Scientist: The surface this minibinder covers on bacterial chorismate mutase is mostly helices and loops, with both charged and hydrophobic side chains.

The target sequence is: MVQCRGIRGATTVEANTAEAIVQATRELLLALVEANGVEPDQIASIIFTTTRDLTATFPAVAARELGWIHVPLLCAHEMDVPGAPMGVVRVLMHVNTEKSPREIRHVYLRGARVLRPEFGQDLTVLTEDRRGMGGAEQ

The 92-residue starting binder is: SNYSILSKIFSELMDLIVKSELSSKDKTRLLVLVSRAKRFFKQGDKDGFDTYLAVDKLMNSLIKEGKISEKIKKFYTKNSGKVDSIEKEVSQ

The two are predicted to dock like this:
Amino acid sequence: MVQCRGIRGATTVEANTAEAIVQATRELLLALVEANGVEPDQIASIIFTTTRDLTATFPAVAARELGWIHVPLLCAHEMDVPGAPMGVVRVLMHVNTEKSPREIRHVYLRGARVLRPEFGQDLTVLTEDRRGMGGAEQ
Amino acid sequence: SNYSILSKIFSELMDLIVKSELSSKDKTRLLVLVSRAKRFFKQGDKDGFDTYLAVDKLMNSLIKEGKISEKIKKFYTKNSGKVDSIEKEVSQ
């Protein structure tokens, strides 16, 4: 049965430039669809957040460049919590899929690996350091 | 280093594919593999060469279908020999 599933992801961006933001976001989006076997027409919506230091462009540009023009996209600032990591792009992707919640693979790349809930009993999280882009480990 | 060179080649290939007229489906399929190969090479991981074989298979299929621009075909053809050469070098 096809149902809506949420897929989480995050990555870090090396500099507050349009190129750096879009390249990091593109890498993350591709990793999310690879890890979950997602075709573009299965994507219902994508929400992006950036930390306040990332202002040079919208991370949603990456999805538009991939040709995902039918996908509703929303960008926002992340909650500005003292001590939280800076330079971060987060993604919440909603997809229509037959996968169960346990089959969903969340993806944390680059320095965003510190955002993994690995001690929260979620074993489907992907990390860049383990096996490249091949699978989710949360 | 040799892996740094490979990572840069695949980064440039990604930029060309992003700007191409490929359908969103074909663009996404190709970029998933290219991005994976780039990440392996950035990490110095020779599994990038196995991923490159998958890129090559899909790229050649899309070329045969007339879906790849001449610009991308020239870049890919020019650099595929370099990838093979580096693979031989790091395998010794």

How do they meet?

Colleague: Every structure here is predicted, and every binding outcome is inferred from those structures, with nothing measured. On binder helix 1, D15 forms a salt bridge with target R26, and V18 rests against target R26 and E65. Binder helix 2 runs from the target loop containing G67 and W68 toward target L30 and E34.

Scientist: What does S24A/S35N, in binder helix 2, do?

Colleague: The modelled interface improves, making this variant the current lead. A24 keeps the serine's contact with target G67 and adds P40. S35 only grazed target E27 and L30, whereas N35 settles against L30, although binder V32 loses its contact there. Closer packing at either site could explain the gain, but the edits arrive together.

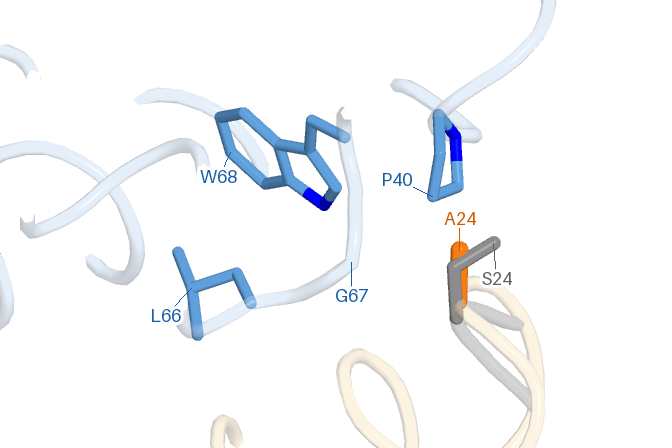
S24A near target P40 and G67, with the old side chain gray, the new one orange and target residues blue. Here and below, any dashes link polar atoms that lie close in one sampled model; the description keeps to bonds found in a majority of the models.

Scientist: What about T28Y, on the same helix?

Colleague: It is predicted to bind far more weakly. T28 touches target P40 and hydrogen-bonds to W68. Tyrosine reaches target V33, V38, E39 and P40 and bonds to the V38 backbone, but gives up W68. The binder shifts, making new contacts elsewhere while its K27 loses target E65 and L66 and its R39 loses target E34. The ring seems too bulky for the original seating.

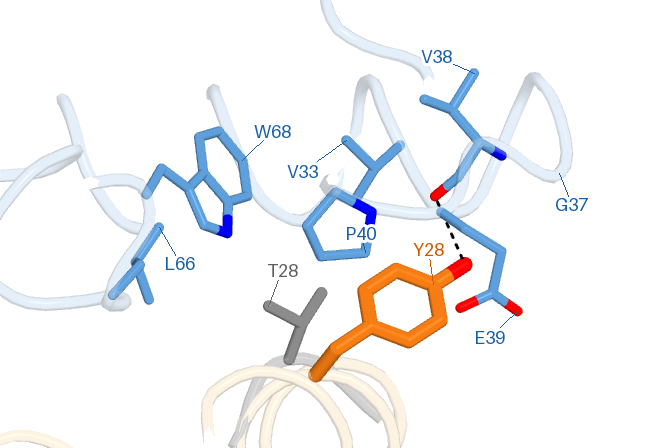
T28Y among target V33, V38, P40 and W68.

Scientist: And R39Y, further along helix 2?

Colleague: Predicted binding is about the same. The salt bridge to target E34 gives way to ring contacts with target T127, E128 and M133, and binder M14 meets target R26. The exchange may roughly balance, and the current lead stays.

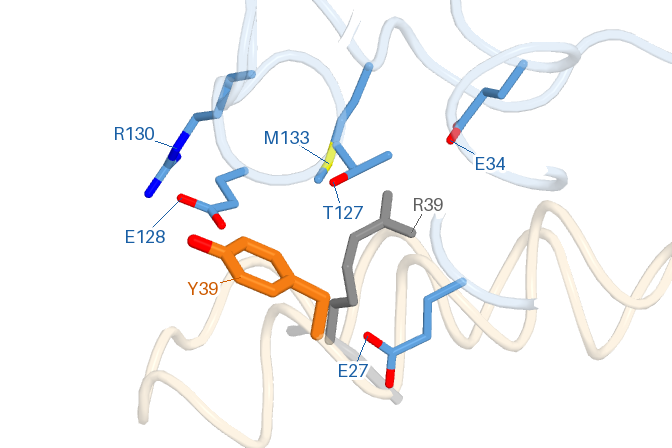
R39Y with target E34, T127, E128 and M133.

Scientist: How does A24N/T28Y fare?

Colleague: The predicted loss is large. N24 adds a hydrogen bond to the target G67 backbone but leaves P40, and Y28 again trades target W68 for the V38 backbone. The binder moves, shedding the same K27 and R39 interactions as with T28Y alone. Asparagine does not rescue the tyrosine.

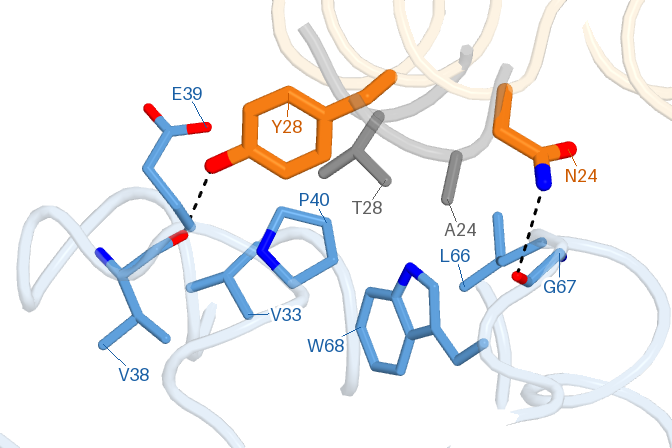
A24N/T28Y beside target V38, P40, G67 and W68.

Scientist: What happens with K73E, in helix 4?

Colleague: The modelled interface is essentially unchanged, so the edit is left behind. Neither side chain keeps in touch with the target, which probably makes the charge reversal harmless.

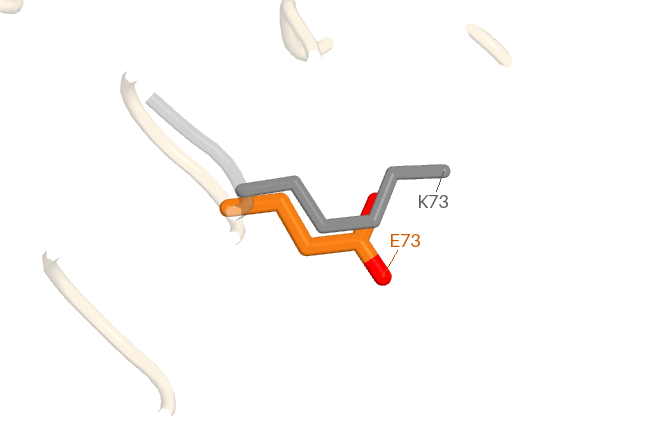
K73E, with no target residue near enough to draw.

Scientist: And K27E/N35K, in helix 2?

Colleague: The modelled interface deteriorates sharply. In the current lead, K27 hydrogen-bonds to the target E65 backbone and leans on L66, while N35 touches target L30. The variant cannot be placed reliably, so its contacts are unknown. Glutamate cannot donate lysine's hydrogen bond and might repel target E65, but either edit could be responsible.

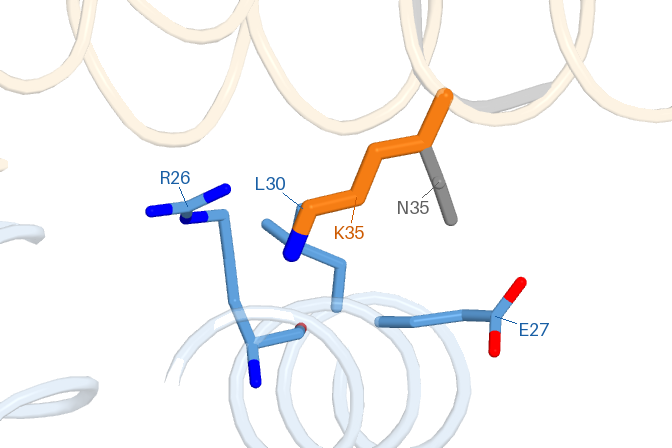
N35K laid onto the earlier design's pose, near target R26, E27 and L30.

Scientist: What comes of R39M/F40W, also in helix 2?

Colleague: There is no clear predicted change, and neither edit is kept. Methionine exchanges the salt bridge to target E34 for packing against target E27 and L109, perhaps an even trade. Binder position 40 has no lasting target contact with either ring.

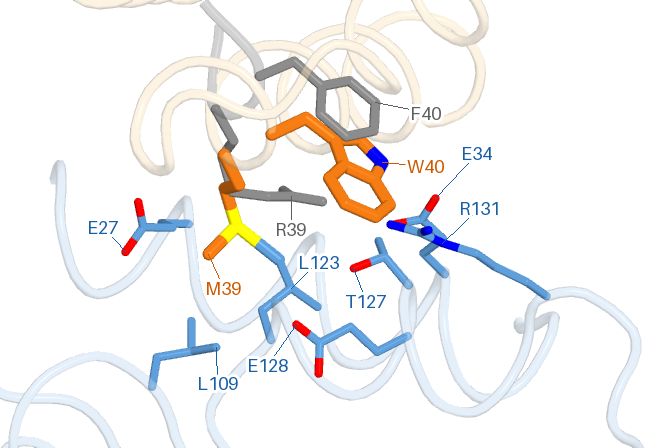
R39M/F40W with target E27, E34 and L109.

Scientist: What about K42E, near that helix's end?

Colleague: This variant is predicted to bind more tightly and becomes the current lead. K42 had no stable target partner, but E42 forms a salt bridge with target R110, which plausibly outweighs its closeness to the negative target E27. Neighbours adjust too: binder N35 and R39 now lie against target E27, R39 leaves target E34, and binder K38 approaches the like-charged target R110.

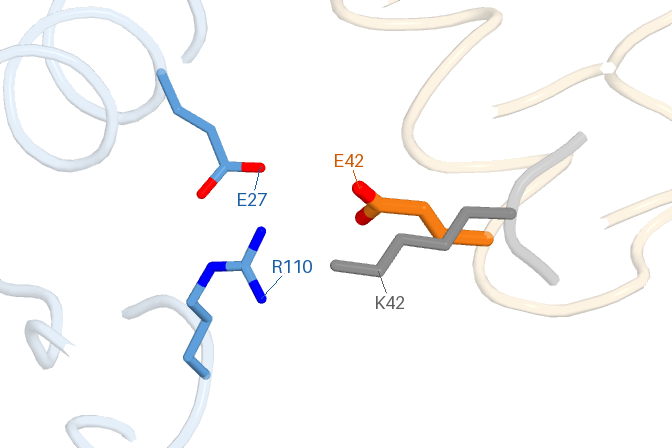
K42E with target E27 and R110.

Scientist: How does T28W/N35R compare with that?

Colleague: It brings a large predicted loss. W28 behaves like the tyrosine, spreading over target V33, V38, E39 and P40 without bonding to W68. R35 gains salt bridges to target E34 and E128, but sacrifices the hydrogen bond N35 now makes to the target E27 backbone. Binder R39 also loses target E27. The new contacts apparently cannot replace the old ones.

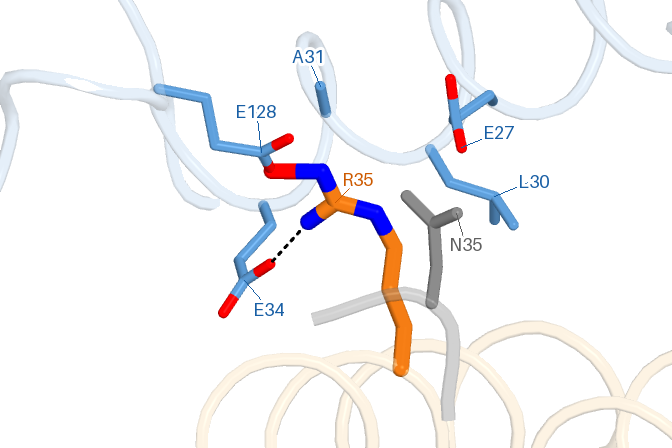
N35R among target E27, L30, A31, E34 and E128.

Scientist: And R39M/F40Q?

Colleague: The modelled interface improves, and both edits join the current lead. By now R39 has a salt bridge to target E27 but sits near the positive target R110 and R113. Methionine preserves the packing against target E27 and L109 without that repulsion. Earlier, R39M removed a bridge to target E34 instead, which may explain why it brought no gain then. Q40, like F40, makes no persistent target contact, but its contribution cannot be separated.

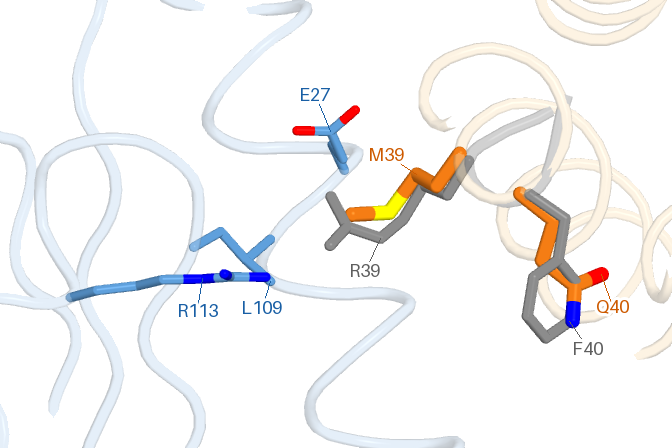
R39M/F40Q near target E27, L109 and R113.

Scientist: What does T28I/N35M do?

Colleague: Binding is predicted to be much weaker. I28 touches target P40 and W68 but has no hydroxyl for the hydrogen bond. M35 covers target E27, L30 and A31 without asparagine's backbone bond, and binder M39 loses target E27. Hydrophobic contact seems a poor substitute for at least one of those bonds.

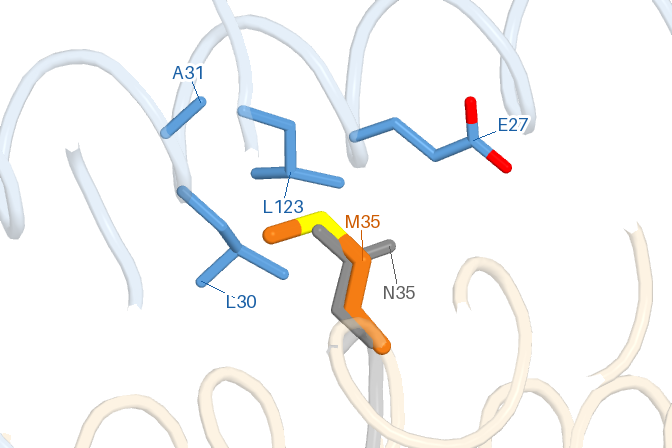
N35M near target E27, L30 and A31, with the old binder laid onto the new pose.

Scientist: What about K27F/T28V?

Colleague: The modelled interface deteriorates badly. F27 retains target L66 but loses the bond to the E65 backbone, and V28 retains target P40 but loses W68. Binder A24 also parts from target G67, and binder V32 from target L30. Valine is about threonine's size, which hints that the hydroxyl matters, though K27F could account for the loss.

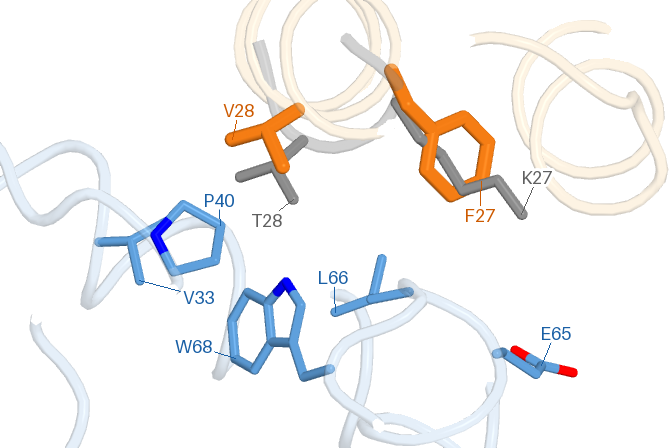
K27F/T28V with target P40, E65, L66 and W68.

Scientist: And G44E/D84E, in a binder loop and helix 4?

Colleague: Predicted binding holds level, so the current lead stands. Neither position engages the target consistently before or after, leaving the glutamates no evident partner there.

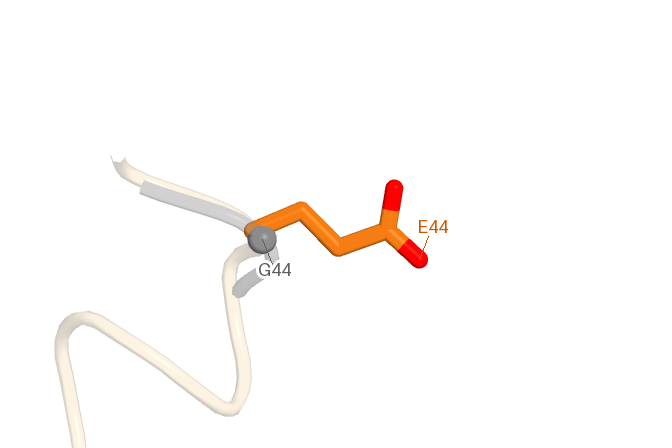
G44E, with no target residue within drawing range.

Scientist: What happens with D45N, in that loop?

Colleague: It makes no appreciable difference to the prediction and is not carried forward. The edit removes a charge, but neither residue has a regular target contact.

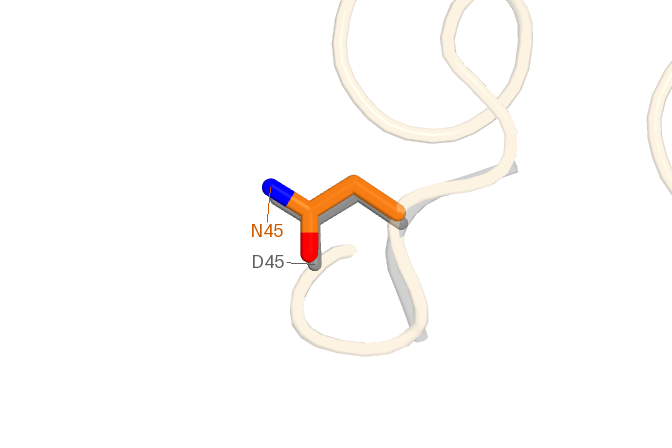
D45N, with no target residue close enough to show.

Scientist: How about D47N/N60Q, in helix 3?

Colleague: The variant is expected to bind about as well as the current lead, which stays. These modest polar swaps fall at positions that remain outside the interface.

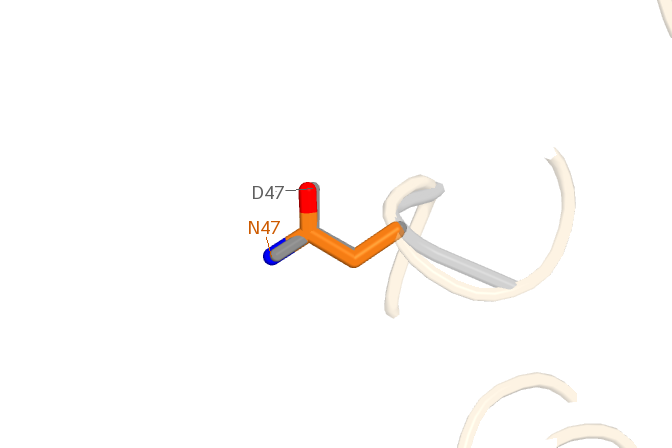
D47N, too far from target residues for any to be drawn.

Scientist: And L53K/A54E, on the same helix?

Colleague: Neither gain nor loss is predicted, and the edits are set aside. Nonpolar side chains become charged, without any sustained target contact in either form.

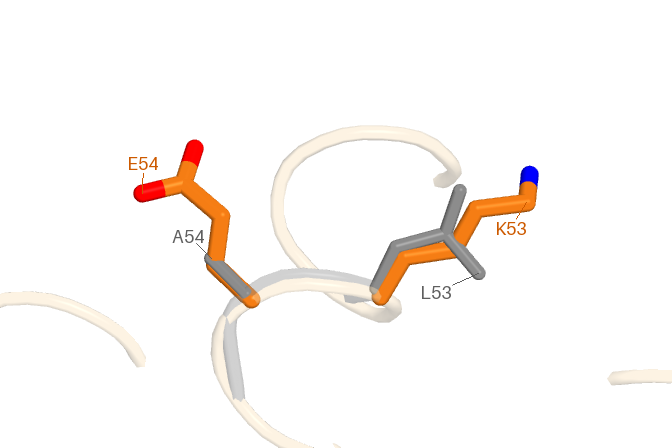
L53K/A54E, with no target residue near enough to appear.

Scientist: Which design comes out best overall?

Colleague: The one carrying S24A/S35N/R39M/F40Q/K42E. It is predicted to bind far more tightly than the start, with a confidently modelled interface.

Its sequence is: SNYSILSKIFSELMDLIVKSELSAKDKTRLLVLVNRAKMQFEQGDKDGFDTYLAVDKLMNSLIKEGKISEKIKKFYTKNSGKVDSIEKEVSQ

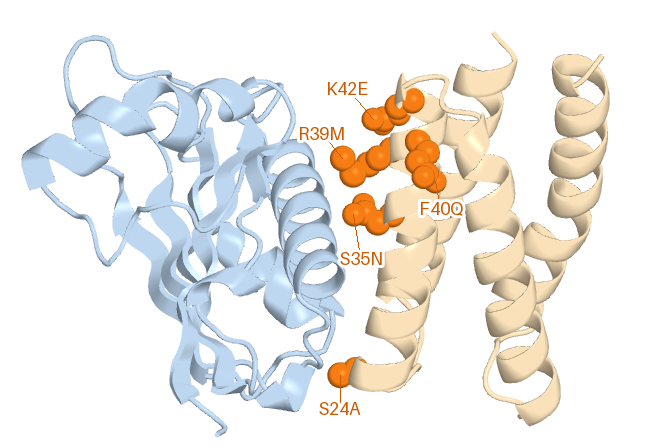
The final complex, target pale blue and binder pale orange, with side chains that differ from the start as orange spheres.

Scientist: So what does this target want from a binder?

Colleague: The predictions favor a hydrophobic centre, binder L31 and V32 over target L30, flanked by well-placed hydrogen bonds. Those come from binder K27 to the target E65 backbone, compact T28 to target W68, and N35 to the target E27 backbone. Complementary charges surround them: binder D15 with target R26, R36 with target E34, K38 with target E27, and E42 with target R110. Binder M14 and V18 add packing against target R26.

They also favor a small alanine at binder position 24 and neutral methionine at 39 alongside E42, though each arrives with another edit. They disfavor large rings at binder position 28 and combinations that remove the hydrogen bonds at 27, 28 or 35, even when new packing appears. Edits confined to positions away from the interface leave predicted binding about where it was.